The starting design is an 86-residue minibinder that lays two helices against a carrier domain-containing protein from Planctomycetota.

Target sequence: MVRISYLIVKELCMAKTKAQITEVVAEVLAEIQASSGREPVAITGQTCPIGDLPDFDSLNGVEATVELADRLGVEIPGVNVFVNEKGTKALRVSEITDNICSGLPTQGS

Starting binder: QDELEELIRKERRRLRRLRRRFIRQIRDVFDALRRHPHHPGHPGGGPSAEEIIIEMLEFMEEILEKLERRFEERVRRAEEAEEAAR

This is the structural model for those sequences.
């Protein structure tokens, strides 16, 4: 049980569909926008949160990253998953989902 | 009322987790710098390990302060909306 638990948890995280991860991302974004008094907008995989969402900025990206890690039960590398590794480009929800899905358990490739 | 209390608990939890993440990242950078005291990217003039850590701590405090102010604004907005509904 104990030795297998780590592998089972890892496999379950990899088994989450991108659609499920995308839904959590959209929920977190909508909650931040609503609590901040901002107009709701539709969020899709093509949405670029930093840039497309009203007043959503890098600080909101940091907040959302913390909440995503908590809800998904995973470690997300970096401070802000809503920008690329160098922090020079805002990412689309589909890219964010791909990074969350593939970057966890992933070995360098 | 109950929604306001939940908002306050949620935001406080988020700030604590963010502080913990920052501290963990600072520790990881410090450990990396300790293993490689002369990083090739900063020959002969780059900041010391202590200077890098101080800058990261200052950045962390700035971010936390800004987010705390946004938390207070969200609480104030929620209080105003609740009073207007009465």
């Amino acid at each position: 049980m104990v030795r297998i638990s780590y592998l089972i948890v890892k496999e379950l995280c990899m088994a989450k569909t991108k659609a499920q991860i995308t839904e959590v991302v959209a929920e977190v974004l909508a909650e931040i926008q609503a609590s901040s008094g901002r107009e709701p907008v539709a969020i899709t995989g093509q949405t670029c949160p930093i840039g497309d969402l009203p007043d959503f900025d890098s600080l909101n990206g940091v907040e959302a990253t913390v909440e995503l890690a908590d809800r998904l039960g995973v470690e997300i590398p970096g401070v802000n998953v809503f920008v690329n590794e160098k922090g020079t480009k805002a990412l689309r929800v589909s890219e964010i989902t791909d990074n969350i899905c593939s970057g966890l358990p992933t070995q360098g490739s | 009322q109950d929604e306001l209390e939940e908002l306050i608990r949620k935001e406080r939890r988020r700030l604590r987790r963010l502080r913990r993440r920052f501290i963990r990242q600072i520790r990881d950078v410090f450990d990396a710098l300790r293993r490689h005291p002369h990083h090739p990217g900063h020959p002969g003039g780059g900041p010391s390990a202590e200077e890098i850590i101080i800058e990261m701590l200052e950045f962390m405090e700035e971010i936390l302060e800004k987010l705390e102010r946004r938390f207070e604004e969200r609480v104030r907005r929620a209080e105003e909306a609740e009073e207007a509904a009465r």

Every structure and every shift in binding here is a computational prediction, unconfirmed by measurement.

On the binder's first helix, Leu18 and Phe22 rest on the target's Val62, Val66 and Val79, while Arg14, Arg17 and Arg24 pair with its Glu67, Asp70 and Glu75. The second helix gathers around target Leu59, with binder Arg70 and Arg74 forming salt bridges to target Asp57 and Glu63. Each trial mutates the best design so far, which I call the baseline.

The first trial changes binder Leu18 to Met and Arg74 to Trp. The leucine sits on target Val62 and Val66, and the arginine pairs with Glu63. Given these mutations, the binder is predicted to bind worse. No reliable pose emerges, so I can only suspect the lost salt bridge or a poorer fit over the valines.

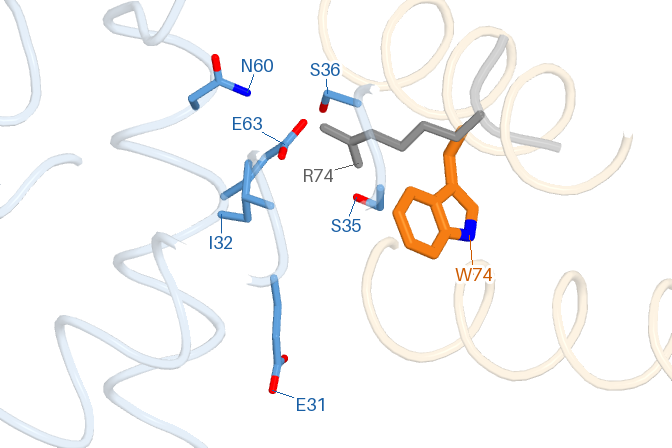
Arg74 to Trp, overlaid on the baseline pose near target Ser35 and Glu63, with the old side chain gray, the new one orange and target residues blue. In every panel, a dashed line is a polar contact in that particular model; the description keeps to bonds found in a majority of the models.

Next, binder Arg21 goes to Gln and Arg70 to Asn. Arg21 hydrogen-bonds to the target backbone at Ile76 and Gly78; Arg70 pairs with target Asp57 and lies on Leu59, close to the like-charged Arg38. The pair appears to impair predicted binding. The variant cannot be placed with confidence, but both amides may simply lack arginine's reach.

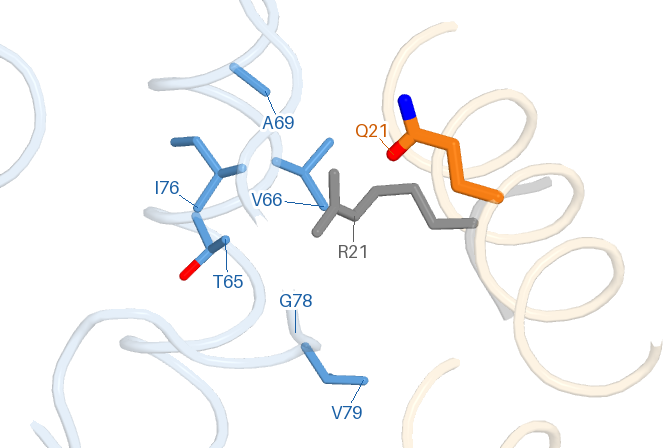
Arg21 to Gln, overlaid near target Val66, Ile76 and Gly78.

The third trial takes binder Leu67 to Lys and Arg77 to His. The leucine contacts target Leu59 and Glu63, while the arginine only grazes Ser35 through Gly37. In predicted binding, this is a step backward. The new contacts are uncertain, though a charge against target Leu59 would plausibly be costly.

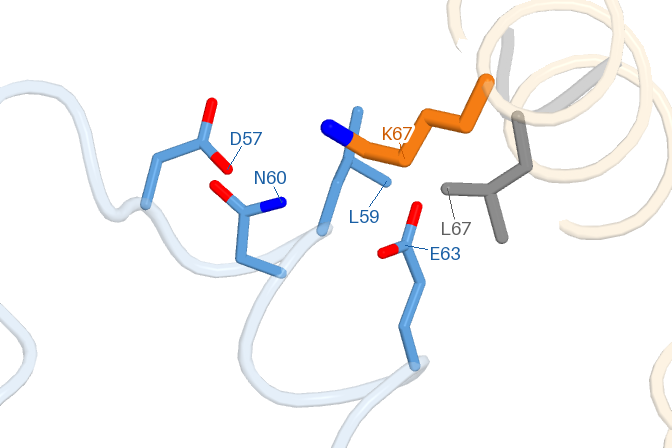
Leu67 to Lys, overlaid near target Leu59 and Glu63.

Binder Arg17 to Gln and Arg74 to Met replace the salt-bridge partners of target Asp70 and Glu63, the former also leaning on Val66. With these mutations, the binder is expected to bind worse. It finds no dependable pose, perhaps because it offers less positive charge to an acidic helix.

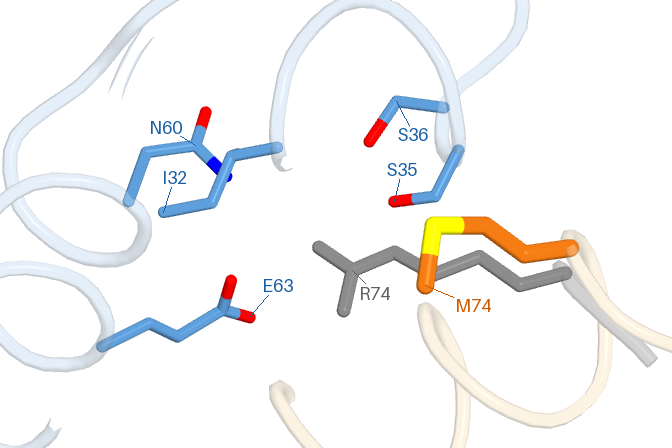
Arg74 to Met, overlaid near target Ser35, Ser36 and Glu63.

Now binder Lys66, which lies against target Leu59, goes to Glu, as does Arg74, the partner of target Glu63. This appears to weaken modelled binding. There is no trustworthy complex to inspect, but I would expect new acids to be repelled by the target's Asp57 and Glu63.

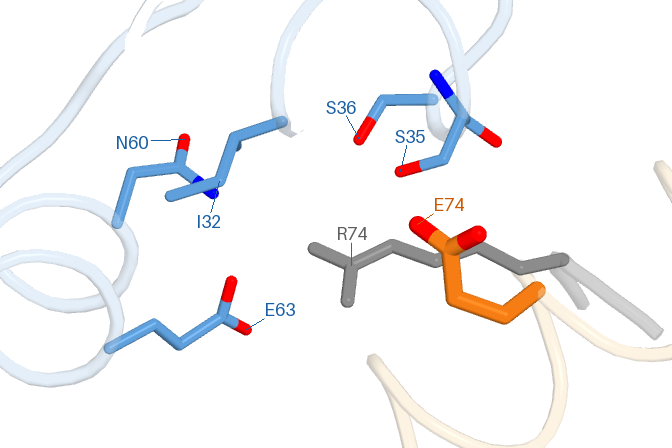
Arg74 to Glu, overlaid near target Asn60 and Glu63.

Binder Leu18 to Arg comes with Arg70 to Lys, altering the contact with target Val62 and Val66 and the one with Asp57 and Leu59. Computed binding falls behind the baseline. The pose is unresolved; burying a charge on the valines is one possible cause, though lysine may also substitute poorly for arginine.

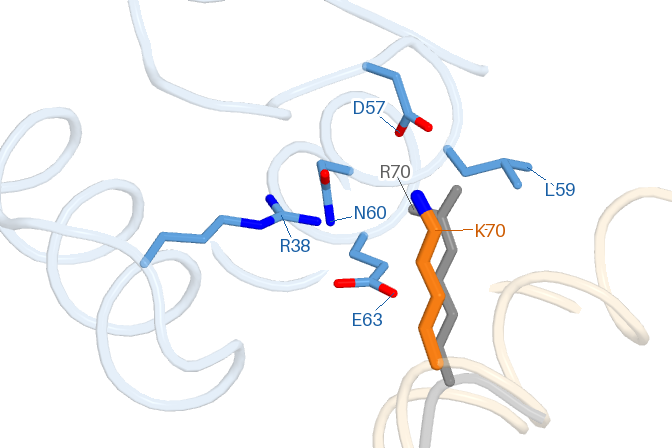
Arg70 to Lys, overlaid near target Arg38, Asp57 and Leu59.

The seventh trial changes binder Arg17 to Lys and Arg21 to Phe. The former touches target Val66 and Asp70, the latter the backbone of Ile76 and Gly78. Given this pair, the binder is predicted to bind better, and both mutations enter the baseline. Lys17 bridges to target Glu67 and Asp70, and Phe21 settles on Val66 and Val79. Nearby, binder Phe22 gains target Val62 as Leu18 loses it, and Arg14 gives up Glu67 while gaining a hydrogen bond to Ser35. An aromatic ring probably suits this nonpolar patch, although the lysine may share the credit.

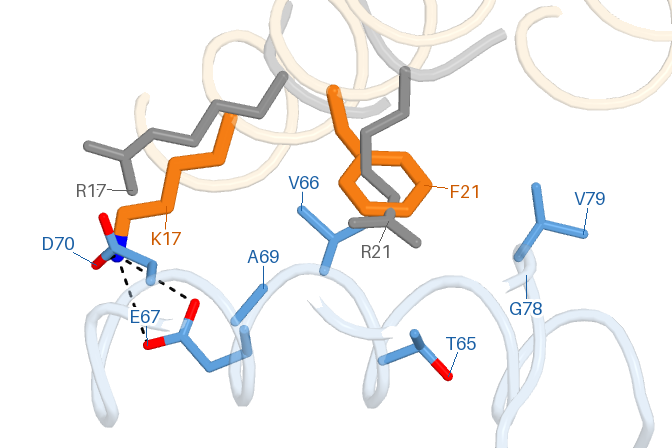
Arg21 to Phe and Arg17 to Lys, with target Val66, Glu67, Asp70 and Val79.

On the second helix, binder Leu67 goes to Thr and Phe71 to Asn, where the old side chains cover target Leu59 and Glu63 respectively. The mutations appear to impair predicted binding severely. No convincing pose remains, presumably because small polar groups cannot supply the same packing.

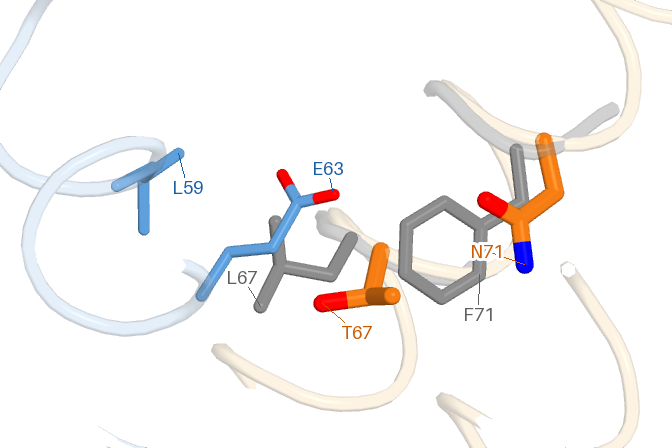
Leu67 to Thr and Phe71 to Asn, overlaid near target Leu59 and Glu63.

Then binder Lys10, which just brushes target Glu31, goes to Ile, and Phe21, seated on target Val66 and Val79, goes to Asp. For modelled binding, this is a long step backward. Without a reliable pose I cannot separate the two, but a carboxylate facing the valines is the likelier culprit.

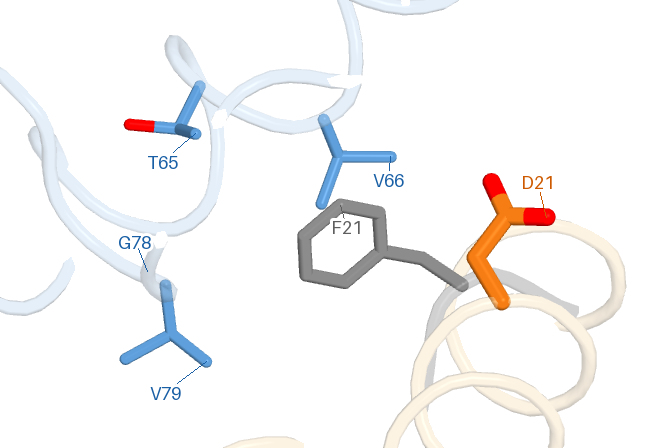
Phe21 to Asp, overlaid near target Val66 and Val79.

The tenth trial takes binder Arg14 to Met and Arg77 to Asn. In this baseline, Arg14 bonds to target Ser35 and Glu63, and Arg77 to the backbone of Ser36. So mutated, the binder is expected to bind about as before, and the baseline stands. Met14 lies against target Glu63 and Val66, while Asn77 makes no lasting contact. Binder Phe21 gains target Ala69, but Phe22 loses Val62. New packing may roughly offset the lost polar bonds.

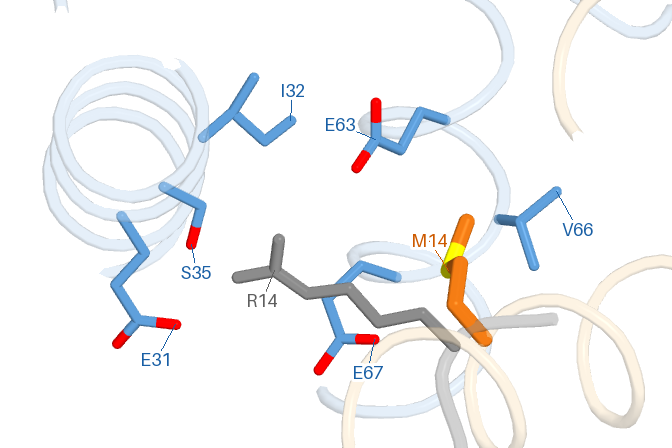
Arg14 to Met, with target Ser35, Glu63 and Val66.

Binder Arg14 to Leu and Arg74 to Ile replace side chains that both pair with target Glu63 and also reach Ser35, with Arg74 hydrogen-bonding to Ser36. Predicted binding appears to suffer greatly, and the variant has no well-defined pose. Since a nonpolar residue was tolerated at position 14, I suspect the loss of Arg74, or leaving target Glu63 without a positive partner.

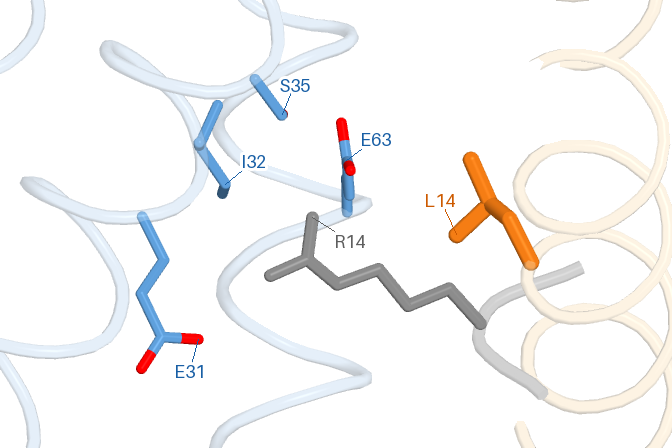
Arg14 to Leu, with target Ser35 and Glu63.

Binder Asp28, which has no steady contact with the target, goes to Asn on its own. In computed binding this is an improvement, and it is carried forward. Asn28 hydrogen-bonds to target Glu75, binder Phe21 reaches Ala69, and binder Glu11 no longer crowds Glu63. The likely benefit is that an amide can donate a hydrogen bond to a glutamate that aspartate would repel.

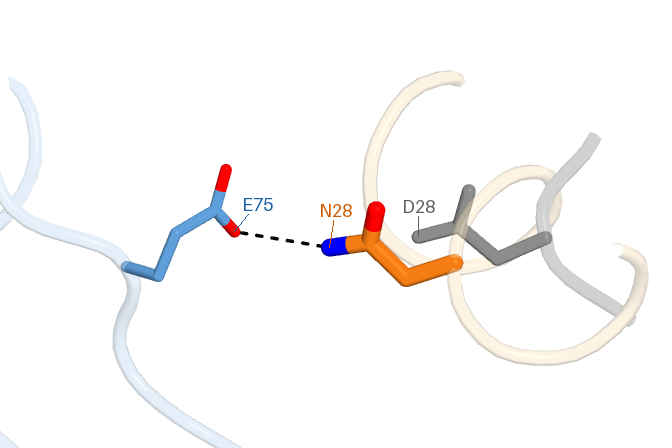
Asp28 to Asn, with target Glu75.

Next come binder Arg14 to Thr and Arg70 to Gln. The first arginine engages target Ser35 and Glu63, the second Asp57 and Leu59. With both replaced, the binder is predicted to bind worse. Thr14 hardly reaches the target, Gln70 hydrogen-bonds to target Asp57 and Asn60, and binder Asn28 lets go of Glu75. Some new packing along the first helix apparently fails to repay the lost salt bridges.

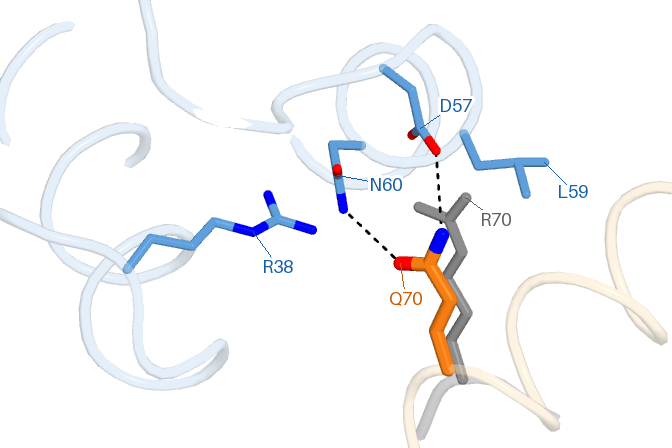
Arg70 to Gln, with target Arg38, Asp57, Leu59 and Asn60.

Binder Lys66 to Glu now returns alone, at a position lying against target Leu59. It appears to impair modelled binding. Glu66 still touches Leu59, and the small shifts elsewhere explain little. My inference is that reversing the charge is unfavorable near this largely acidic surface, even without a salt bridge to break.

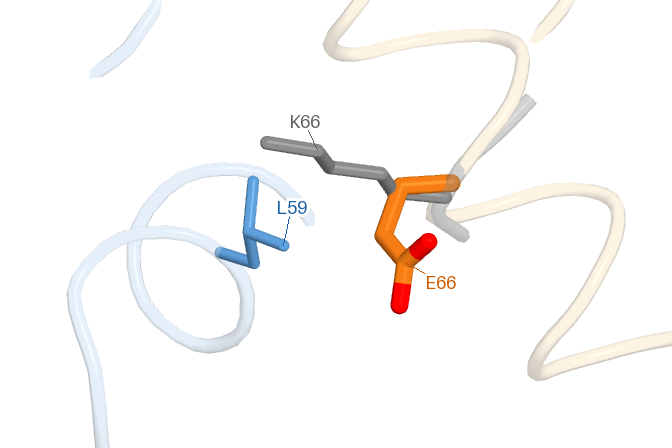
Lys66 to Glu, with target Leu59.

The fifteenth trial changes binder Leu7 to Phe and Leu18 to Val. Leu7 has no persistent target contact, and Leu18 by now only skims target Val62 and Val66. Predicted binding improves on the baseline, so both are kept. Phe7 meets target Ser35 and Val18 sits on Val66; binder Arg74 gains packing against Ser36, while Leu67 leaves Glu63. The ring may extend the interface and the compact valine may fit more snugly, but neither is tested alone.

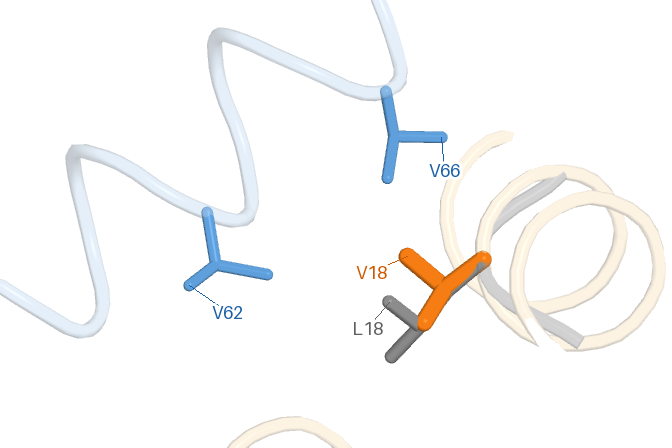
Leu18 to Val, with target Val62 and Val66.

Binder Arg14, bonded to target Ser35 and Glu63, then goes to Lys, and Gln25, hydrogen-bonded to the backbone of target Ile76, goes to Leu. Given these mutations, the binder is expected to bind better, and this becomes the baseline. Lys14 keeps the Glu63 salt bridge, Leu25 covers target Pro77, Gly78 and Val79, and binder Phe21 shifts from Val79 toward Ile76 and Gly78. This loop may reward nonpolar cover more than a backbone hydrogen bond, though the lysine could also contribute.

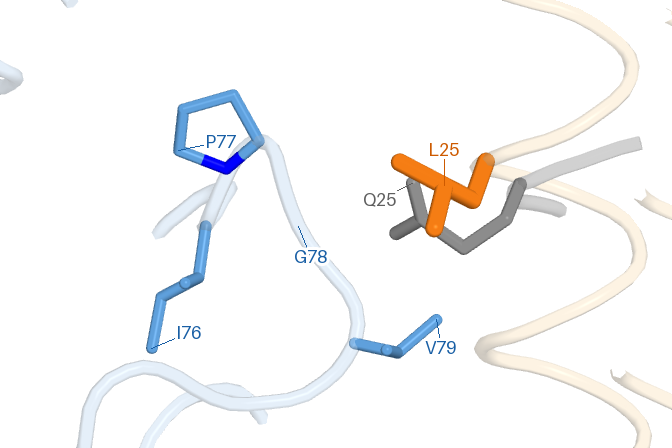
Gln25 to Leu, with target Ile76, Pro77, Gly78 and Val79.

Gly45 to Ala, in the binder's loop, is paired with Ile54 to Arg on its second helix; neither old residue steadily touches the target. The mutations appear to leave predicted binding about the same and are not kept. The new side chains also stay off the target, probably explaining the indifference, although binder Phe59 and Ile63 lose touch with target Val79 and Leu59 respectively.

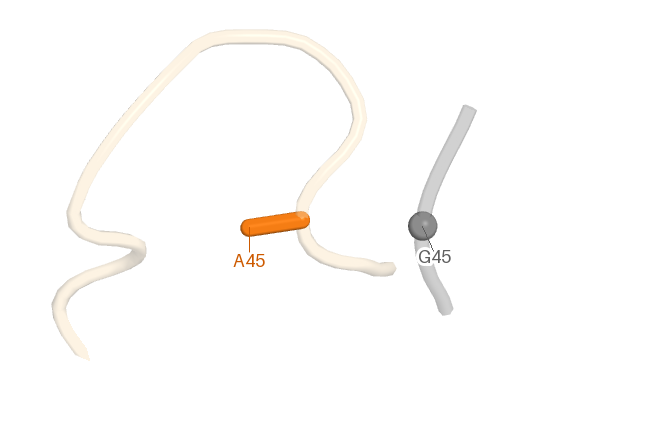
Gly45 to Ala, with no target residue near enough to draw.

Binder Leu25 goes to Thr and Arg70 to Gly. The leucine covers target Pro77 through Val79, and the arginine engages Asp57, Leu59 and Asn60. In predicted binding, this is a large step back from the baseline. Neither new residue holds a target contact, and binder Phe21 slips from Gly78 back to Val79. Losing support on both helices at once probably accounts for the size of the drop, and glycine may also loosen its helix.

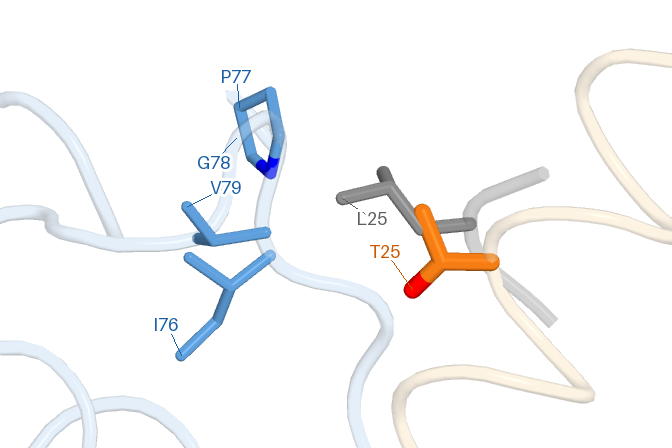
Leu25 to Thr, with target Ile76, Pro77, Gly78 and Val79.

The best design is therefore the one from the sixteenth trial, carrying Leu7 to Phe, Arg14 to Lys, Arg17 to Lys, Leu18 to Val, Arg21 to Phe, Gln25 to Leu and Asp28 to Asn. It is predicted to bind far better than the start, with a confidently modelled interface.

Final binder: QDELEEFIRKERRKLRKVRRFFIRLIRNVFDALRRHPHHPGHPGGGPSAEEIIIEMLEFMEEILEKLERRFEERVRRAEEAEEAAR

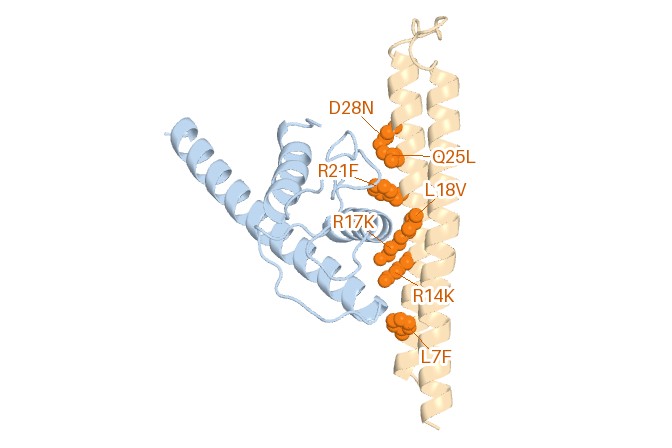
The whole final complex, with the target pale blue, the binder pale orange and side chains that differ from the start as orange spheres.

For this target, the predictions favor a nonpolar center bordered by positive charge. On the binder's first helix, that means an aromatic ring at 21, with Val18, Phe22 and Leu25 completing the cover over target Val62, Val66 and the Ile76 to Val79 loop. Lysines at binder positions 14 and 17 suit the target's Glu63, Glu67 and Asp70, although 14 can tolerate methionine, and Phe7 adds a contact at target Ser35. A neutral amide is preferred to an acid at binder position 28, even though its hydrogen bond to target Glu75 is not evident in the final model.

On the second helix, the predictions favor keeping Leu67 and Phe71 against target Leu59 and Glu63, and Arg70 and Arg74 paired with Asp57 and Glu63, with the caveat that these were only changed alongside other mutations. They disfavor acids at binder positions 21, 28 and 66, charged or small polar side chains in the nonpolar center, and any trimming that leaves the target's Asp57 or Glu63 without a positive partner.